# A helical minibinder against an archaeal tetracycline repressor-like protein

The starting design is a 93-residue minibinder that lies against the helices of its target, an archaeal tetracycline repressor-like C-terminal domain-containing protein. All structures and outcomes here are computed, not measured.

Target: MDYYPSVALTPEFRQRIEDSMHGIIMTIPTLKQEYPKLKGDWKFEHDFDFIYGIIIGQILGSCLTAFKMVHEREATSEEILMIGEIIESYFPLIRNEIMHA

Starting design: DKAEEAIEKVMEEELKEIEKLEDEKDKEEARSVLKELVKQYLFAYRLIKKQAERNGRDPEKTLKGIARYLALALRNQADFLLDMIEYRAELRQ

This is the structural model for those sequences.
Amino acid sequence: MDYYPSVALTPEFRQRIEDSMHGIIMTIPTLKQEYPKLKGDWKFEHDFDFIYGIIIGQILGSCLTAFKMVHEREATSEEILMIGEIIESYFPLIRNEIMHA
Amino acid sequence: DKAEEAIEKVMEEELKEIEKLEDEKDKEEARSVLKELVKQYLFAYRLIKKQAERNGRDPEKTLKGIARYLALALRNQADFLLDMIEYRAELRQ
């Protein structure tokens, strides 16, 4: 087995993820204004869950892409879970912005 | 399509930021990733547009804000990836 770092999710990597999440959160007001225009076409039933899924999907996809760029390999299952924990720490802020933006 | 122009404008602006990187291999990777992201966002918009047209809606009247949202999301993701390329360069020093 090739040696590789056991700590790929440094505090600096985590901080950049958090900065990106704040940027994505800032886009929520625009999405809230515009998503009703999609409802008749896409026939989703639960507006909150629809927006929440869009936001979380963007964040997770961005983080996994960034991990691959930085470390030149796919994140392992354990590393994906660790990224998920960082994202989960922002769920209250994300939910609040969706509710009140 | 003016809505697609908003997304393409983000690509043009981010390409200028990519040129500020020092490493030519990093620039090539950043350009490749950016072009793929732009393709994904344009594809997403075109799906939304096609569905609106099938339902008798005029995309120019109804989807300009959706295109603006997609451009904002693209910009945020592209900026994040550039920041991560710079972080990677720091790790290599």

Binder helix 3 supplies most of the interface. Its Ile66 and Tyr69 rest on the target between Thr27 and Leu38, while its Phe80, Met84 and Tyr87 span the target helices carrying Arg16 and Ala66. Helix 2 and the following loop reach target Asp41 and Trp42. Each variant is made from the baseline, the best design so far, and its edits carry forward only if it improves on that baseline.

## Gln51→His, Leu72→Ala, Gln77→Gly

Binder Gln51 touches target Asp41, Leu72 rests on target Thr30, and Gln77 hydrogen-bonds to target Ser62. The binder bearing these edits is predicted to stick less well than the baseline. His51 bonds to the backbone of target Asp41, but Ala72 and Gly77 give up their predecessors' contacts, probably the greater effect.

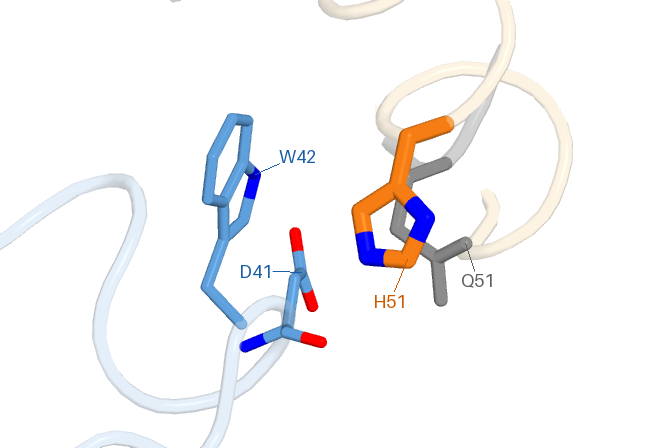
Gln51→His beside target Asp41 and Trp42, with the old side chain gray, the new one orange and target residues blue. The close-ups each come from a single predicted structure, whose polar contacts are dashed; the discussion ignores those that don't recur across predictions.

## Asp83→Gln, Met84→Val

Binder Asp83 forms a salt bridge with target Arg16, and Met84 nestles among target Phe13, Arg16, Ala66 and Val70. Evaluated computationally, the pair hurts binding. Gln83 only grazes the arginine, and Val84 reaches only the alanine. Lost charge and shorter reach may both contribute.

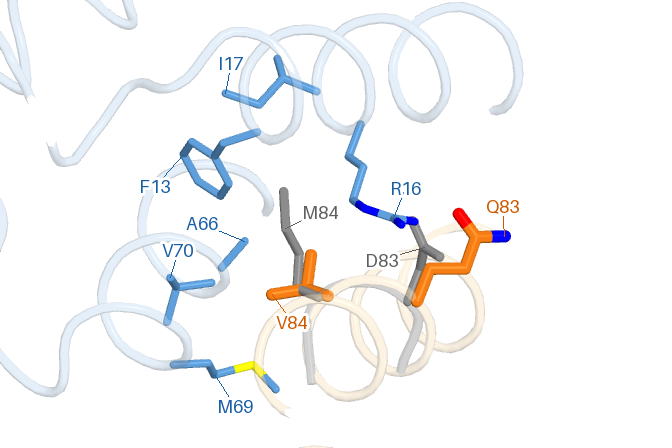
Met84→Val and Asp83→Gln near target Phe13, Arg16, Ala66 and Val70.

## Asn55→Arg, Gly65→Lys, Ile66→His

Binder Asn55 hydrogen-bonds to target Asp41, Gly65 skims the surface, and Ile66 leans on target Glu34 and Leu38. In silico, these edits should lower affinity sharply. Lys65 and His66 both engage target Glu34, but Arg55 lands near target Lys43. Charge repulsion and a polar ring against target Leu38 are plausible costs.

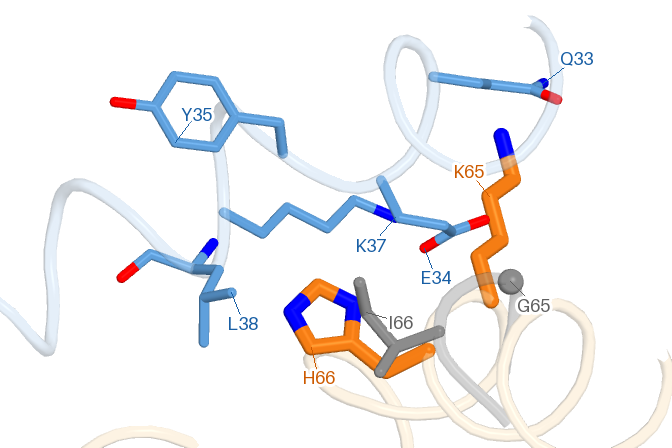
Ile66→His and Gly65→Lys near target Glu34, Lys37 and Leu38.

## Ile66→Asn, Gln77→Tyr, Leu81→Val

Binder Ile66 contacts target Glu34 and Leu38, Gln77 bonds to target Ser62, and Leu81 covers target Thr65, Ala66 and Met69. Under these edits, the interface is expected to weaken. Tyr77 bonds to target Thr65, but Asn66 keeps only the leucine and Val81 only the methionine, suggesting that too much packing is lost.

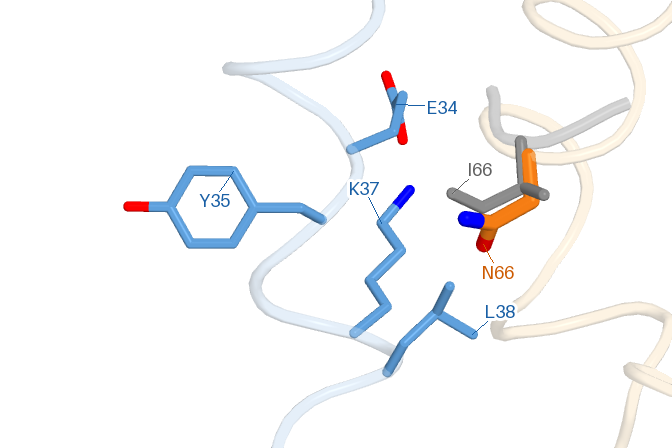
Ile66→Asn beside target Glu34 and Leu38.

## Gln77→Asn, Phe80→His

Binder Gln77 bonds to target Ser62, and Phe80 fills a site lined by target Arg16, Ile17, Ser20, Ser62, Cys63 and Ala66. This variant is predicted to hold less tightly than the baseline. Asn77 appears too short to keep the bond, and His80 retains only target Ser20 and Ala66, with no hydrogen bond in compensation.

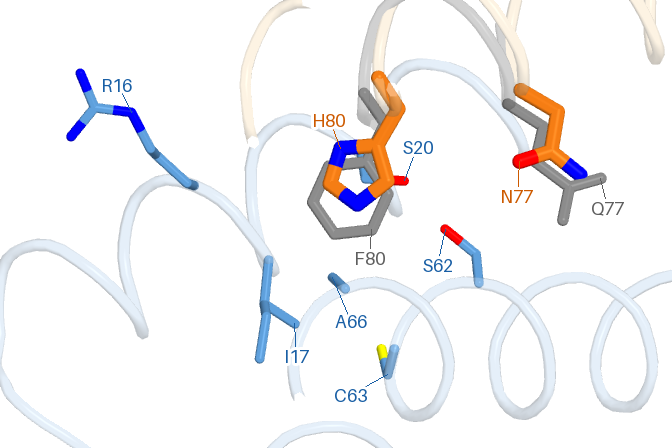
Phe80→His and Gln77→Asn near target Ser20, Ser62 and Ala66.

## Leu81→Tyr, Arg88→Asp

Binder Leu81 covers target Thr65, Ala66 and Met69, while Arg88 bonds to that methionine's backbone. On evaluation, the edits hurt predicted binding. Tyr81 adds contact with target Ser62, but Asp88 loses the backbone bond, and binder Arg92 parts from target Glu72. An acid may be unwelcome near that glutamate.

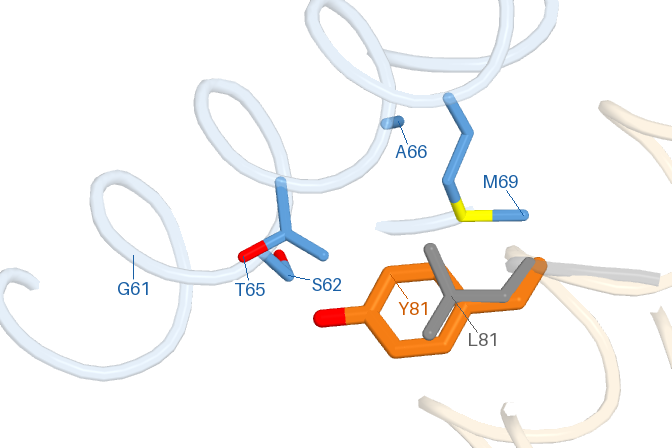
Leu81→Tyr beside target Ser62, Thr65, Ala66 and Met69.

## Ile66→Trp, Ala73→Ile, Arg88→Thr

Binder Ile66 meets target Glu34 and Leu38, Ala73 brushes target Gln58, and Arg88 bonds to the backbone of target Met69. In silico, affinity should fall. Trp66 and Ile73 add packing, including on target Leu31 and Thr27 respectively. Losing the backbone bond and binder Arg92's salt bridge may outweigh it.

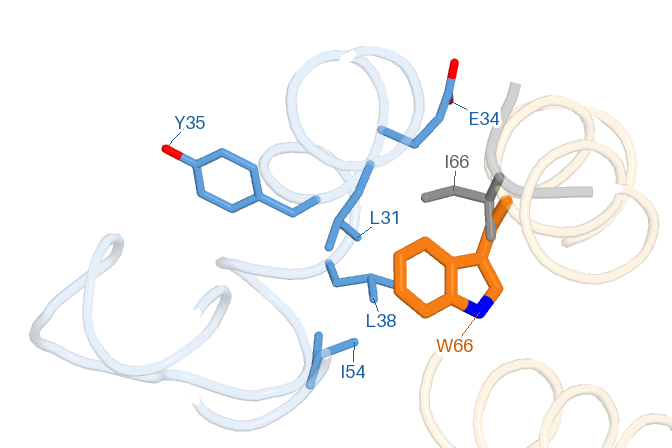
Ile66→Trp among target Leu31, Glu34 and Leu38.

## Thr62→Tyr, Gln77→Leu, Arg92→Asn

Binder Thr62 grazes target Lys37, Gln77 bonds to target Ser62, and Arg92 pairs with target Glu72. Under these edits, the modelled interface becomes neither stronger nor weaker, so the baseline stands. Tyr62 packs and hydrogen-bonds at the lysine, Leu77 simply touches the serine, and Asn92 disengages. Gains and losses may cancel.

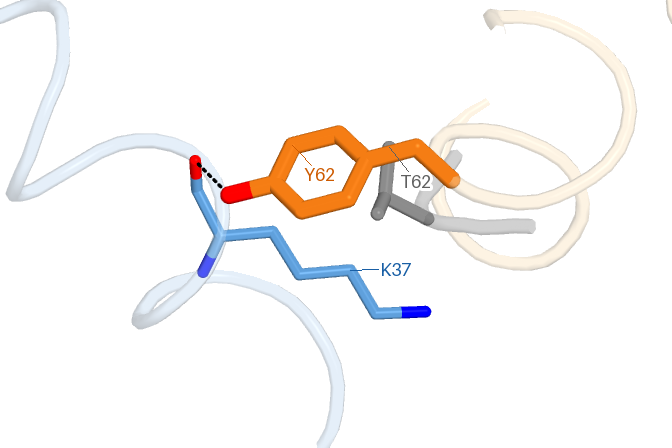
Thr62→Tyr beside target Lys37.

## Tyr41→Glu, Asn55→Met, Arg57→Asn

Binder Tyr41 has no lasting target contact, whereas Asn55 and the loop's Arg57 hold target Asp41 by a hydrogen bond and a salt bridge. The binder bearing these edits is predicted to stick far worse. Only Met55 still touches the aspartate, which is probably ill served by a nonpolar neighbour. Binder Glu41 stays off the interface but could disturb the fold.

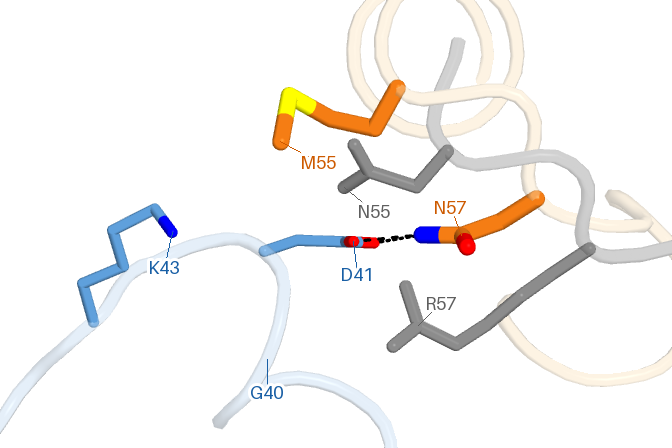
Asn55→Met and Arg57→Asn near target Gly40, Asp41 and Lys43.

## Ala44→Val, Tyr69→Trp

Binder Ala44 makes no stable target contact, while Tyr69 lies on target Thr27, Thr30 and Leu31 and bonds to target Gln58. Evaluated computationally, the pair helps binding and enters the baseline. Trp69 gives up that bond but reaches target Ile54, and hydrogen bonds appear elsewhere to target Thr30, Lys37 and Trp42. The larger ring plausibly fills the site better, though Val44 may help indirectly.

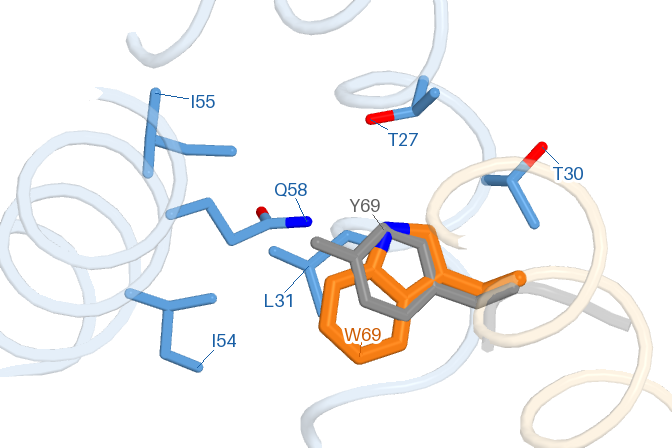
Tyr69→Trp among target Thr27, Thr30, Leu31, Ile54 and Gln58.

## Ile48→Arg, Ile66→Asn, Asn76→His

Binder Ile48 and Ile66 share target Leu38, while Asn76 bonds to target Ser20 and lies against target Gly23 and Ile24. In silico, these edits should lower affinity. Arg48 gains a salt bridge to target Asp41, but His76 keeps only the glycine, and packing on the leucine largely disappears. Those losses likely dominate.

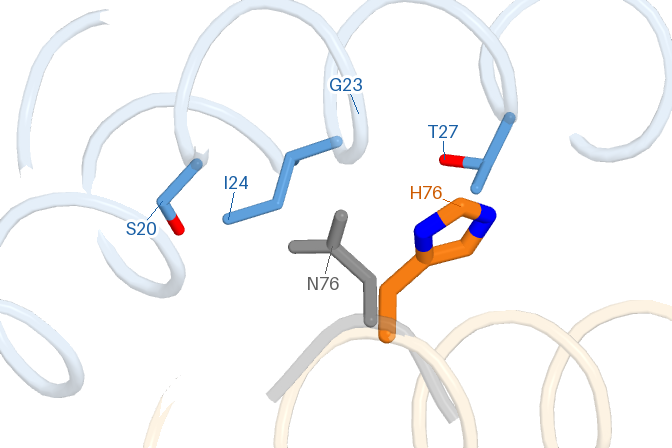
Asn76→His beside target Ser20, Gly23 and Ile24.

## Phe80→Trp, Asp83→Thr, Leu91→Glu

Binder Phe80 sits between target Ile17 and Ala66, while Asp83 now only brushes target Arg16, and Leu91 skims target Val70. Under these edits, the interface is expected to become much weaker. Trp80 and Thr83 both hydrogen-bond with the arginine, yet bonds to target Ser20, Lys37 and Trp42 vanish. The bulkier ring may shift the binder.

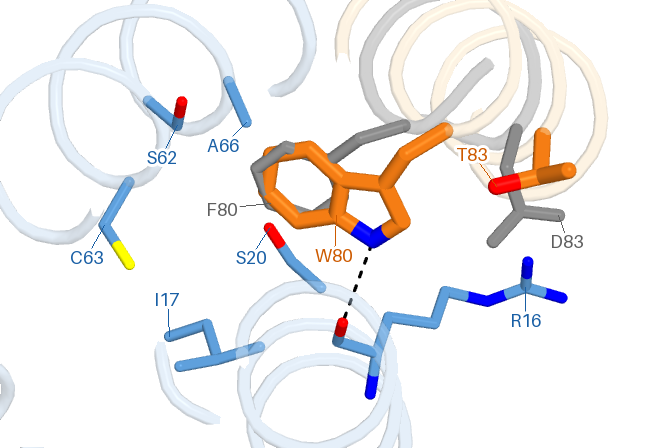
Phe80→Trp and Asp83→Thr near target Arg16, Ile17 and Ser20.

## Ile48→Tyr, Asn55→Arg, Ala73→Leu

Binder Ile48 contacts target Leu38 and Trp42, Asn55 bonds to target Asp41, and Ala73 grazes target Thr27 and Gln58. This variant is predicted to grip less well than the baseline. Arg55 pairs with the aspartate and Leu73 packs more widely, but Tyr48 loses target Leu38, and bonds to target Lys37 and Trp42 break. Added bulk may unsettle the fit.

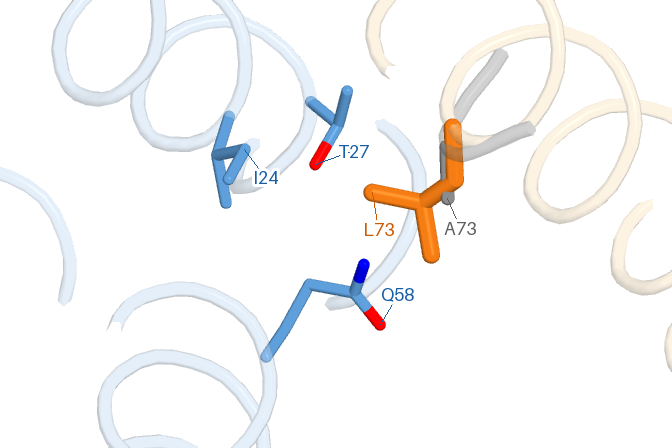
Ala73→Leu near target Ile24, Thr27 and Gln58.

## Thr62→Tyr, Leu72→Gln, Ala73→Val

Binder Thr62 bonds through its backbone to target Lys37, Leu72 touches target Thr30, and Ala73 scarcely reaches target Thr27. On evaluation, the edits help predicted binding, and all three are kept. Tyr62 adds packing on the lysine, Gln72 hydrogen-bonds to target Thr30, and Val73 settles on target Thr27. Together they apparently outweigh losses that include binder Arg57's salt bridge.

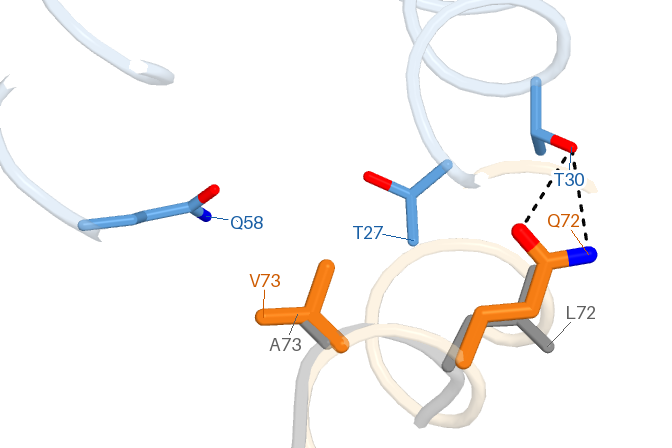
Leu72→Gln and Ala73→Val near target Thr27, Thr30 and Gln58.

## Gln51→Lys, Phe80→Gln, Tyr87→His

Binder Gln51 bonds to target Trp42, Phe80 spans target Ile17 and Ala66, and Tyr87 bonds to target Thr10 while covering target Glu12, Phe13, Arg16 and Val70. In silico, affinity should drop. Gln80 bonds to target Ser20 and Ser62, but Lys51 makes no hydrogen bond and His87 nearly disengages, perhaps the largest cost.

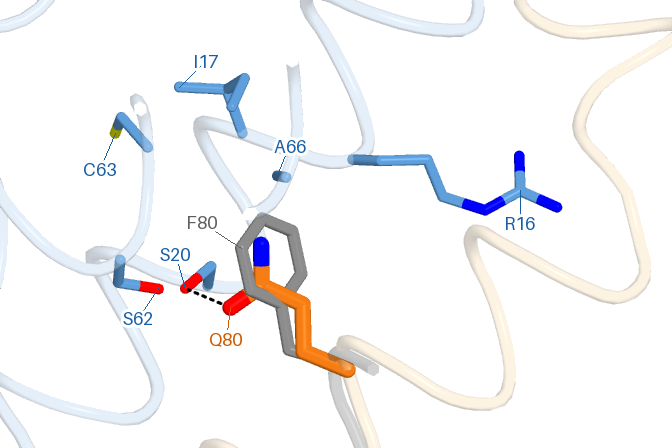
Phe80→Gln near target Ser20 and Ser62.

## Arg68→Ala, Gln72→Arg, Met84→Arg

Binder Arg68 skims target Glu34, Gln72 bonds to target Thr30, and Met84 lies among target Phe13, Ala66 and Val70. Under these edits, the modelled interface becomes far weaker. The binder docks differently, with Arg72 pairing with target Glu88 and Arg84 with target Asp49. The methionine's largely nonpolar site probably cannot accommodate a charge.

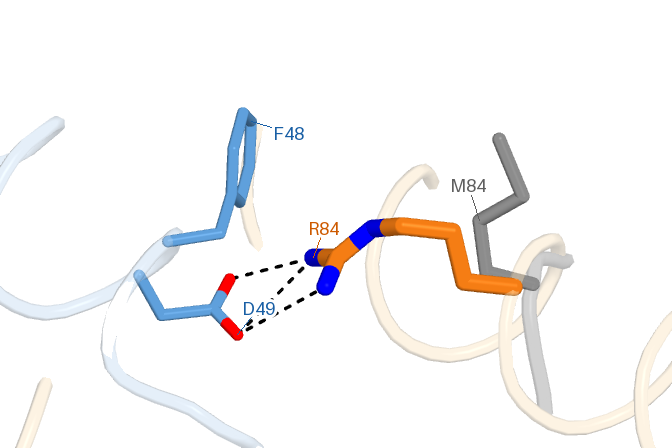
Met84→Arg near target Phe48 and Asp49, with the old binder laid onto the new pose.

## Arg68→Thr, Trp69→Val, Asp83→Tyr

Binder Arg68 touches the target lightly, Trp69 covers target Thr30, Leu31 and Ile54, and Asp83 pairs with target Arg16. The binder bearing these edits is predicted to stick far worse. Thr68 disengages, Val69 falls short of the isoleucine, and Tyr83 exchanges the salt bridge for hydrogen bonds to target Arg16 and Asp19. Shallower packing and lost charge pairing are likely causes.

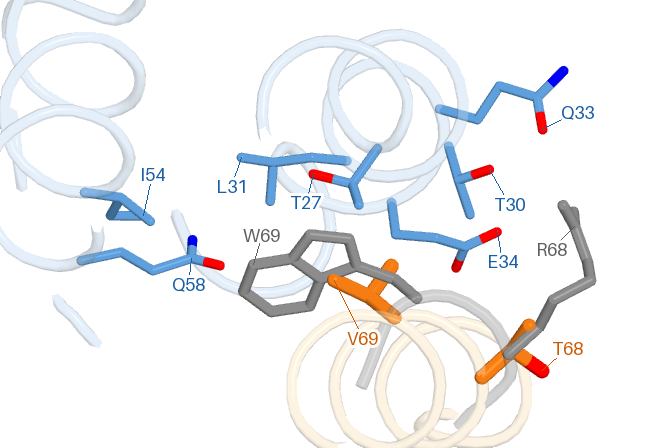
Trp69→Val and Arg68→Thr near target Thr30, Leu31, Glu34 and Ile54.

## Ala3→Asn, Asn55→Lys, Phe80→Thr

Binder Ala3 lies off the interface, Asn55 bonds to target Asp41, and Phe80 packs broadly around target Ser20. Evaluated computationally, these edits help binding and join the baseline. Asn3 stays clear, Lys55 forms a salt bridge with the aspartate, and Thr80 hydrogen-bonds to the serine. Binder Met84 also gains target Ile17 and Met69, which may compensate for the missing ring.

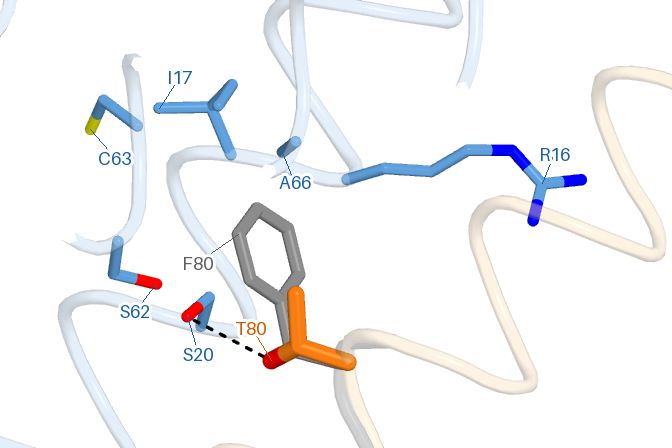
Phe80→Thr near target Ile17, Ser20 and Ser62.

## Trp69→Leu, Asn76→Tyr, Tyr87→Gln

Binder Trp69 reaches target Leu31 and Ile54, Asn76 bonds to the backbone of target Ser20, and Tyr87 covers the patch around target Phe13. In silico, these edits should lower affinity greatly. No reliable docking arrangement emerges, so contacts cannot explain the result, though removing two aromatic anchors is a plausible cause.

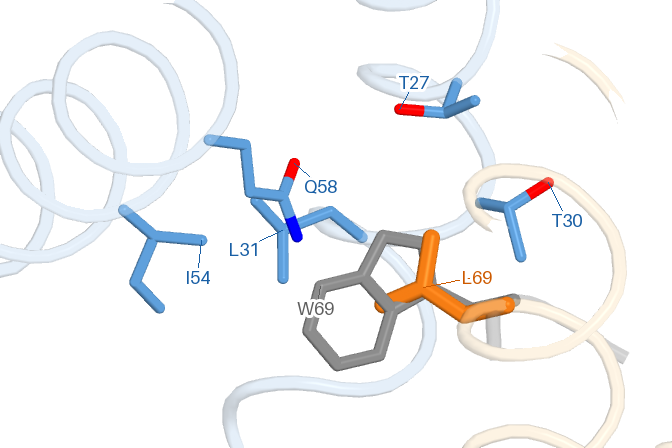
Trp69→Leu with target Thr30, Leu31 and Ile54.

## The resulting design

The best design carries Ala3→Asn, Ala44→Val, Asn55→Lys, Thr62→Tyr, Tyr69→Trp, Leu72→Gln, Ala73→Val and Phe80→Thr. It is predicted to bind far better than the start, through a confidently modelled interface.

Final design: DKNEEAIEKVMEEELKEIEKLEDEKDKEEARSVLKELVKQYLFVYRLIKKQAERKGRDPEKYLKGIARWLAQVLRNQADTLLDMIEYRAELRQ

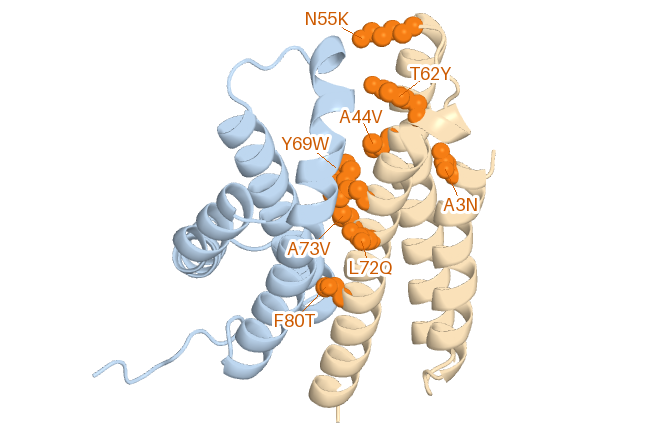
The final complex, with the target pale blue, the binder pale orange and side chains that differ from the start as orange spheres.

## What the target wants

Because the edits come in groups, single-position preferences are inferences. The predictions favor hydrophobic anchors along binder helix 3: Ile66 on target Leu38, Trp69 reaching target Ile54, Met84 between target Ile17 and Val70, and Tyr87 over target Phe13. Binder Ile48, Tyr62 and a compact Val73 add packing.

They also favor matched polar partners: binder Lys55 for target Asp41, Asp83 for target Arg16, Gln72 for target Thr30, Asn76 and Thr80 for target Ser20, and Arg88 for the backbone of target Met69. Binder position 80 need not be aromatic, but polarity alone is no guarantee, since the histidine and glutamine variants fare worse.

The predictions disfavor shrinking the anchors, placing a charge at binder position 84, and leaving target Asp41 without a polar partner. Extra bulk, such as tryptophan at binder position 80 or leucine at 73, also warrants caution, because local gains can come with lost bonds elsewhere.